Target, glycine cleavage system H protein: MSRYFTEDHEWVDVDGDIGTVGISEYAQSQLGDIVFVDVPEDGKALSKGDEAAVVESVKAASDVYSPVSGNVLEGNSQLADDPSLVNSDAEGEGWFFKITLSDPSELETLMDETAYEAFVAKL

Starting nanobody: QLQLVESGGGLVQAGGSMRLSCAASRNFDVRKMGWHRQAPGKQRELVAKIHGDNTTYADSVKGRFTISRDNTKNTVYLQMNSLKVEDTAVYYCAAKESFSVDRYWGQGTQVTVSS

Here is the predicted structure of the unmutated complex.
């Protein structure tokens, strides 16, 4: 399992051809208390960079863009009941959706954890 | 306070080309940048937007206009080819900063296309 990040602070964990997507600890810290998450429907086709989800906090709203192309397997249903899970466990149980990758070569354009930490440190 | 400064506008003959530039006043964490325009007596309309590698264009400019970004210069460009009189407008740069509900606008630059 490998984790990759975008400059928009999405992460994707890849296990075989399945990716799990969420937002980083940095992103949730900048948003503050999260009150609403809208995840994509099962079966939705996404291209890399498509608007896939919406996250809203008391002070801001942000689109969550898909880091990879593919078809959505499922959204995290826990987030409808408990959006604060994104604050408490952004890079774990606070995942947004799972996707079957259609083009694994797209991962080569993303940052690994070390590169992402360096990117965030300069912000 | 992010400021966007457009440049490159002016008078051009129909069929000609022009490139607009929009420089940001500082480094910033941006999600989207784009160009809008407002012709006399019309509402401001989206022309082009860019987010990462994804670009979107208004139907009226597809194939003629190209948006691009130079992250090292905090600058977005609009290359306008095959210009028409109908492209005459004030062109505004826009940006949406990460984790903000607000959009930032430049002062605008006039593009006038003569027949």
């Amino acid at each position: 399992m490998s984790r990759y990040f975008t400059e928009d602070h999405e992460w994707v964990d890849v296990d075989g051809d399945i990716g799990t997507v969420g937002i980083s600890e940095y992103a949730q810290s900048q948003l503050g208390d999260i009150v609403f998450v809208d995840v994509p429907e099962d079966g939705k086709a996404l291209s890399k960079g498509d608007e896939a989800a919406v996250v809203e906090s008391v002070k801001a709203a942000s689109d969550v863009y898909s880091p990879v192309s593919g078809n959505v397997l499922e959204g995290n249903s826990q987030l409808a009941d408990d959006p604060s899970l994104v604050n408490s466990d952004a890079e774990g149980e606070g995942w947004f959706f799972k996707i079957t990758l259609s083009d694994p070569s797209e991962l080569e354009t993303l940052m690994d954890e070390t590169a992402y930490e360096a990117f965030v440190a300069k912000l | 306070q992010l400021q966007l400064v457009e440049s490159g506008g002016g008078l051009v003959q129909a069929g000609g080309s022009m490139r607009l530039s929009c420089a940001a006043s500082r480094n910033f964490d941006v999600r989207k940048m784009g160009w809008h325009r407002q012709a006399p007596g019309k509402q401001r309309e989206l022309v082009a937007k860019i987010h990462g590698d994804n670009t979107t264009y208004a139907d009226s400019v597809k194939g003629r206009f190209t948006i691009s970004r130079d992250n090292t210069k905090n600058t977005v460009y609009l290359q306008m080819n095959s210009l028409k009189v109908e492209d005459t407008a004030v062109y505004y740069c826009a940006a949406k900063e990460s984790f903000s509900v607000d959009r930032y606008w430049g002062q605008g630059t006039q593009v006038t296309v003569s027949s």

All structures and binding outcomes described here are computed predictions, not laboratory measurements.

## Trial 1: R31Y+S100D

In terms of predicted binding, R31Y+S100D is a step backward from the incumbent, here the starting design. Binder R31 forms a salt bridge with target E10, hydrogen bonds to S62 and rests against Y65, while binder S100 only grazes target A60 and A61. Tyrosine cannot keep the charge pairing, but the variant has no reliable pose to show what replaces it.

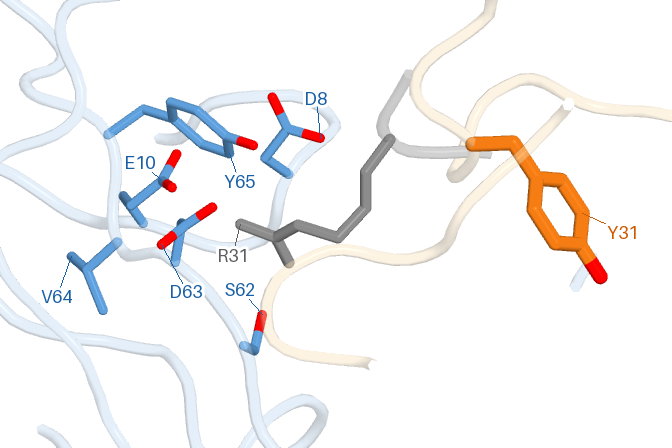
R31Y, with the old side chain in gray, the new one in orange and target residues including E10, S62 and Y65 in blue. In every panel, a dashed line is a polar contact in that particular model; only those that persist from model to model count as bonds in the text.

## Trial 2: R31F+S100D

R31F+S100D is flagged for a predicted loss of affinity, and again the binder cannot be placed with confidence. Phenylalanine offers neither arginine's charge nor its hydrogen bonds. Both trials so far include S100D, however, so the aromatic ring need not be the cause.

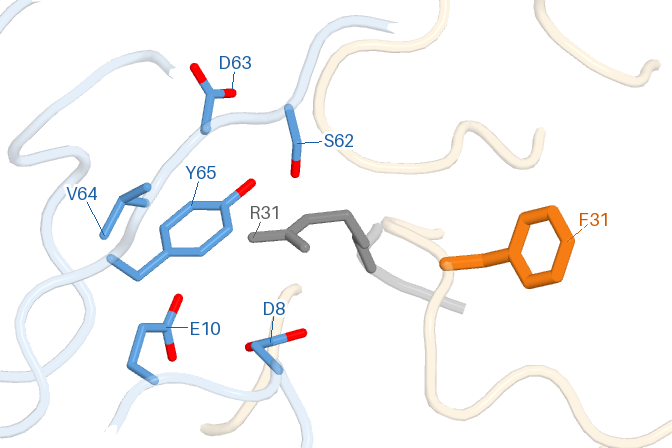
R31F beside target E10, S62 and Y65.

## Trial 3: H51Y+F99I+S100T

Carrying H51Y+F99I+S100T, the binder is predicted to bind less well than the incumbent. Binder H51 hydrogen bonds to target D8 and lies against Y65, and binder F99 covers target H9, A27, Q30 and L31. Reshaping both contact points may spoil the fit, though the new pose is too uncertain to tell.

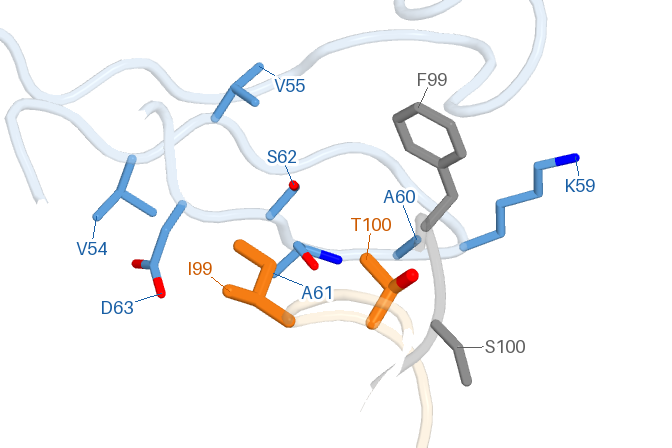
F99I+S100T near target A60, A61 and S62.

## Trial 4: R31Q+F99L+V101N

For modelled binding, R31Q+F99L+V101N is a large improvement over the incumbent, and all three mutations are carried forward. In CDR1, Q31 trades arginine's links to target E10 and S62 for hydrogen bonds to target D8 and Y65. In CDR3, L99 still sits against target H9, A27 and Q30. Where binder V101 only leans on target A60, N101 makes a backbone-to-backbone hydrogen bond with target A61. Binder K32 also loses its salt bridge to target E51 and gains a hydrogen bond to target Y65.

Pairing with the target strand at A61 plausibly anchors CDR3, but no single mutation can take the credit.

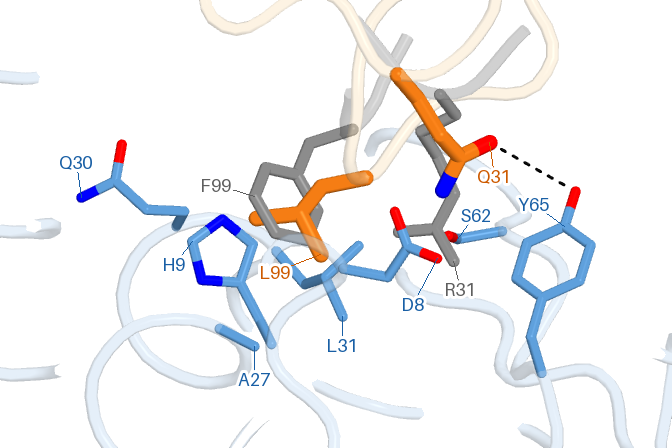
R31Q+F99L among target D8, H9, A27, Q30 and Y65.

## Trial 5: Q31H+D53N+N54W

Q31H+D53N+N54W draws a flag for a large expected drop in affinity. It replaces the glutamine that bonds to target D8 and Y65, along with CDR2's N54, which bonds to the backbone of target K48. Binder D53 is only marginally in contact. No dependable pose emerges, so the cause stays open.

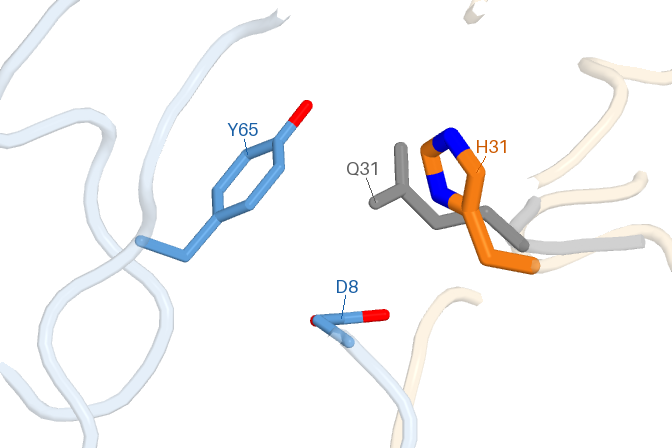
Q31H beside target D8 and Y65.

## Trial 6: D29H+N54R+S100D

With D29H+N54R+S100D, predicted binding is severely impaired relative to the incumbent. Binder D29 hydrogen bonds to target H9 and touches L123, and arginine at binder position 54 would bring positive charge near target K48. Lost contacts or repulsion could contribute, but the variant's placement is unresolved.

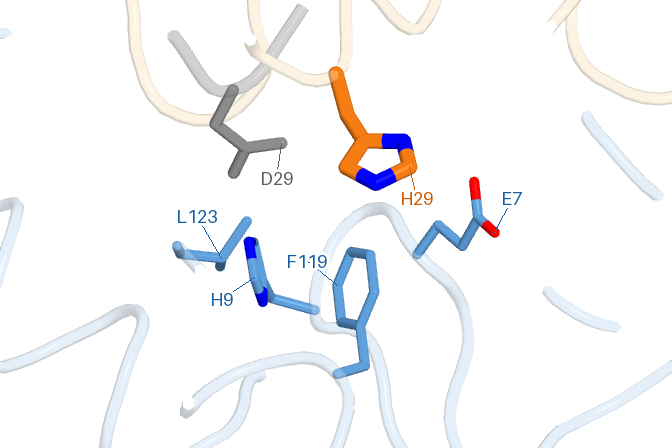
D29H with target E7, H9, F119 and L123.

## Trial 7: N54I+E97L+D102E

In computed binding, N54I+E97L+D102E improves on the incumbent and replaces it. Binder I54 rests against target K48 instead of bonding to its backbone, perhaps suiting the hydrocarbon part of the lysine. Framework K73 gains a salt bridge with target E7. Binder positions 97 and 102 make no lasting target contact before or after, so any contribution from them is probably indirect.

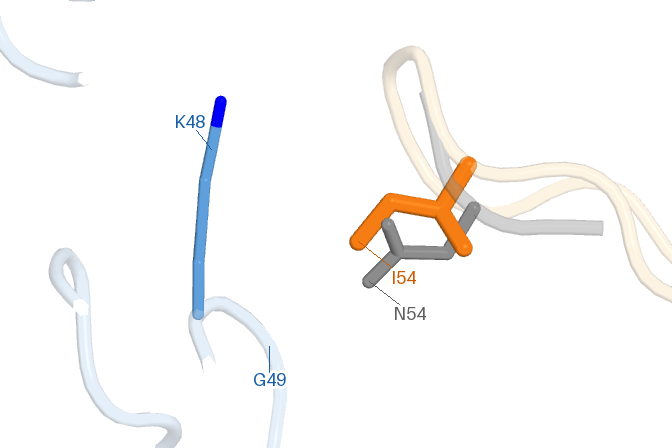
N54I beside target K48 and G49.

## Trial 8: S100F+N101K

The flag on S100F+N101K is a large predicted affinity loss. In the incumbent, N101 bonds to the backbone of target A61 and D63 and lies against S62, with binder S100 skimming the same strand. Two bigger side chains may prevent this close approach, although there is no trustworthy pose to confirm it.

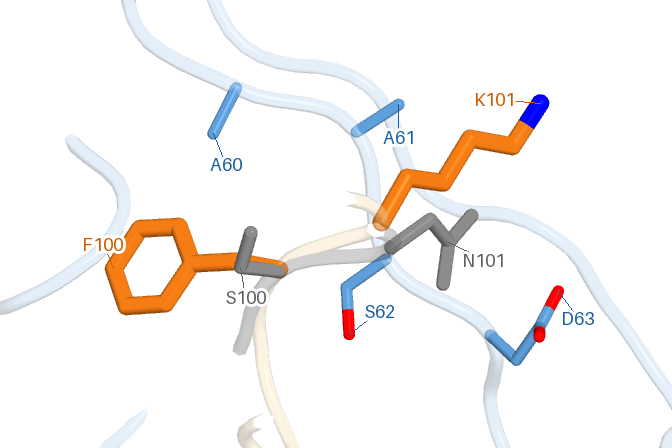
S100F+N101K along target A60, A61, S62 and D63.

## Trial 9: D29F+Q31H+K32M

Carrying D29F+Q31H+K32M, the binder is expected to bind more weakly than the incumbent. Its F29 lies against target E7 and F119, giving up the hydrogen bond to target H9. Binder H31 keeps the bond to target D8, but neither it nor binder M32 bonds to target Y65. A salt bridge forms between binder K96 and target D63, while that between binder K73 and target E7 goes. The new contacts apparently do not repay the lost ones.

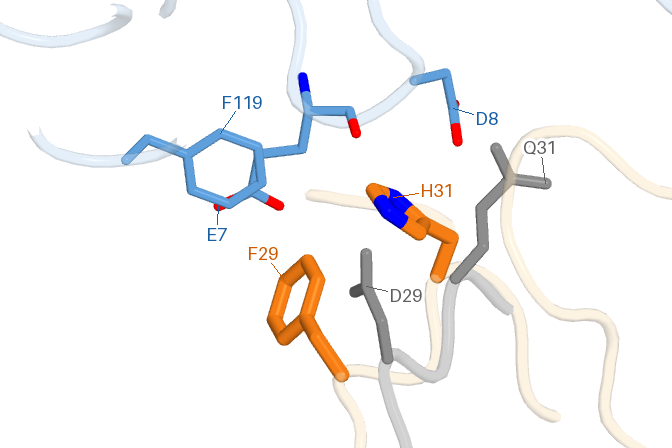
D29F+Q31H with target E7, D8 and F119.

## Trial 10: K32E+S98P

In terms of predicted binding, K32E+S98P is a step forward and becomes the incumbent. The contacts do not readily explain why. Binder E32 gives up lysine's hold on target Y65, and binder P98 only brushes target H9. Binder D29 loses its bond to target H9, and binder D53 its salt bridge to target K48, while binder N101 gains packing against target D63. Proline may stiffen CDR3 in a useful shape, but it is not tested alone.

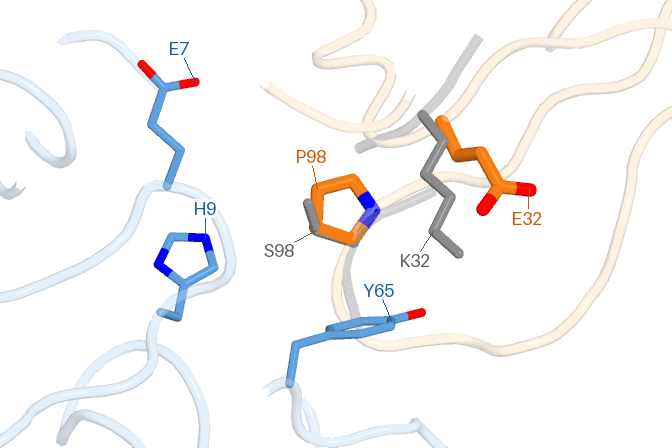
K32E+S98P near target E7, H9 and Y65.

## Trial 11: Q31M+S100Y

Q31M+S100Y is flagged for a steep fall in modelled affinity. Methionine lacks the amide with which binder Q31 can bond to target D8, and tyrosine adds bulk where binder S100 skirts target A60 to S62. Either could matter, as the variant settles into no convincing pose.

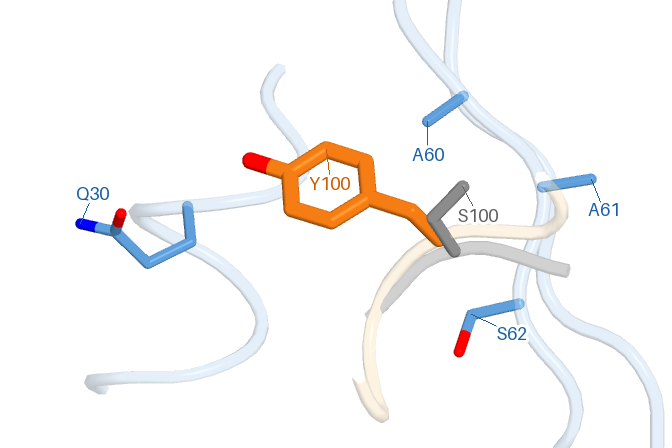
S100Y with target Q30, A60, A61 and S62.

## Trial 12: D29E+Q31S

With D29E+Q31S, computed binding is weaker than the incumbent's. Binder E29 reaches target F119 as well as L123, but brings its negative charge close to target E7. Binder S31 hardly reaches target D8, and that hydrogen bond disappears. Binder K96 also loses its bond to target Y65. These costs seem to outweigh a restored salt bridge between binder D53 and target K48.

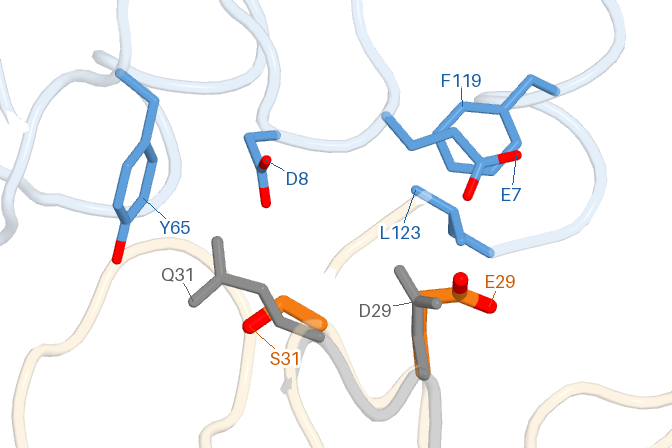
D29E+Q31S among target E7, D8, F119 and L123.

## Trial 13: I54Q+N101Q

For predicted binding, I54Q+N101Q is a step back from the incumbent. Binder position 54 is now peripheral with either residue. Binder Q101 keeps the backbone pairing with target A61 and a hydrogen bond to target D63, but loses the bond to D63's backbone, and binder L99 slips off target L31. Glutamine's extra methylene may nudge the loop out of place.

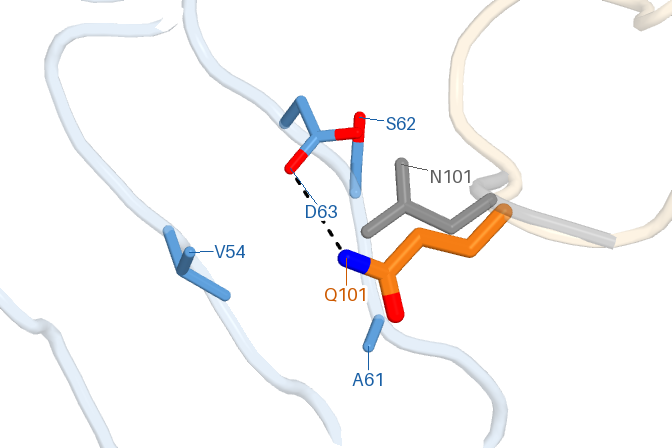
N101Q beside target A61, S62 and D63.

## Trial 14: D29N+Q31R+N101R

The flag on D29N+Q31R+N101R is an expected loss of affinity. This comes despite new salt bridges from binder R31 to target E7 and D8, and from binder R101 to target D63. The hydrogen bonds of binder N101 to D63 go, as does binder K73's bridge to target E7. Binder N29 loosens from target L123, and binder L99 leaves target L31. Matching the target's acidic residues with arginine evidently does not ensure a better fit.

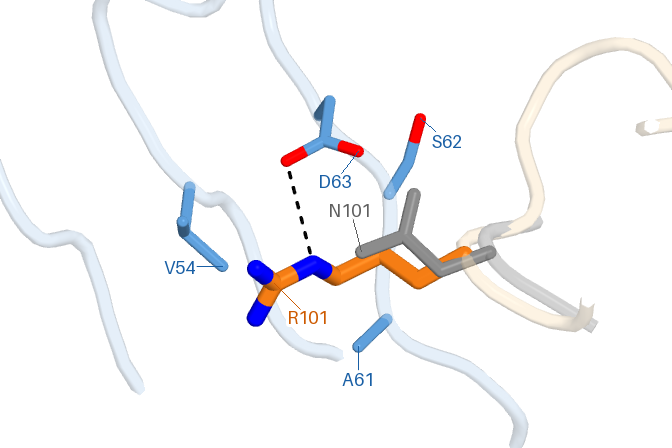
N101R with target V54, A61, S62 and D63.

## Trial 15: I54S+L99W+N101K

Carrying I54S+L99W+N101K, the binder is predicted to bind far less well than the incumbent. Its S54 stays peripheral, and its W99 keeps leucine's partners and adds target S62. Binder K101, however, merely rests on target A61, with none of asparagine's hydrogen bonds. Target E51 pairs with binder K49 but also lies near the like-charged binder E32, and binder D29 leaves target L123. Losing the strand pairing is a plausible main cost.

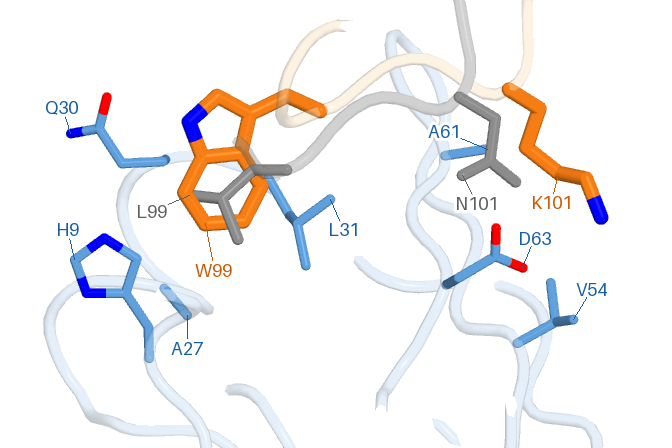
L99W+N101K among target H9, A27, Q30, L31, A61 and D63.

## Trial 16: K96I+S100H

In modelled binding, K96I+S100H is a long step backward from the incumbent. Isoleucine cannot reproduce the hydrogen bond from binder K96 to target Y65, and histidine may crowd target A60 to S62. Both explanations are tentative because the variant has no reliable pose.

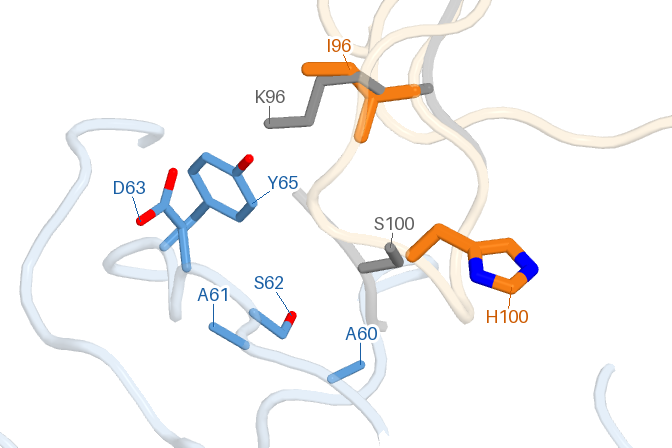
K96I+S100H near target A60, A61, S62 and Y65.

## Trial 17: L99Y+S100N

L99Y+S100N is flagged for a large predicted loss of affinity. Binder Y99 retains leucine's partners and adds a hydrogen bond to target H9, while binder N100 and N101 settle against target A60 and A61, respectively. Only the contact between binder D29 and target L123 is lost, so the contacts leave the size of the drop unexplained.

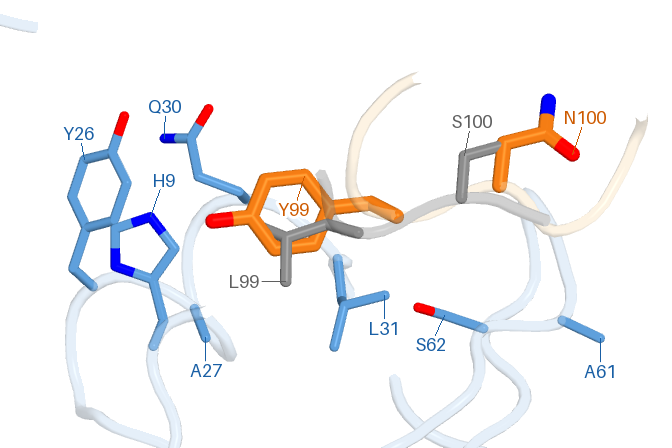
L99Y+S100N with target H9, A27, Q30, L31 and A61.

## The final design

The best design overall comes from trial 10 and is predicted to bind far better than the starting nanobody. It carries R31Q+K32E+N54I+E97L+S98P+F99L+V101N+D102E.

Final sequence: QLQLVESGGGLVQAGGSMRLSCAASRNFDVQEMGWHRQAPGKQRELVAKIHGDITTYADSVKGRFTISRDNTKNTVYLQMNSLKVEDTAVYYCAAKLPLSNERYWGQGTQVTVSS

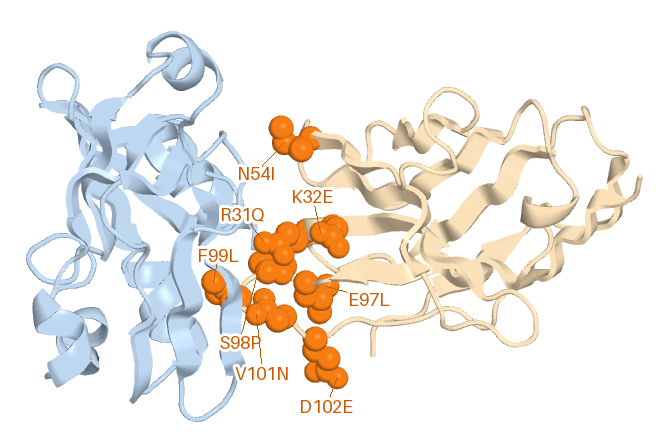
The final complex, with the target in pale blue, the binder in pale orange and side chains that differ from the start as orange spheres.

## What this target wants

The predictions favor a CDR3 that lies close along the target's A60 to D63 strand. Asparagine suits binder position 101, pairing with the backbone of target A61 and hydrogen bonding to D63. Leucine at binder position 99 supplies a medium-sized hydrophobic side chain for target H9 and the helix residues A27, Q30 and L31. Between them, binder S100 is best kept small, since every larger replacement belongs to a losing variant.

Around target D8 and Y65, the predictions favor hydrogen bonding side chains, supplied by binder Q31, H51 and K96. Binder D29 against target L123 and the positive framework K73 opposite target E7 complete the interface.

They disfavor aromatic or hydrophobic replacements at binder position 31, aromatic rings at 99, longer or positively charged side chains at 101, and salt bridges gained at the expense of existing hydrogen bonds and packing. Because every trial combines mutations, each of these preferences is an inference.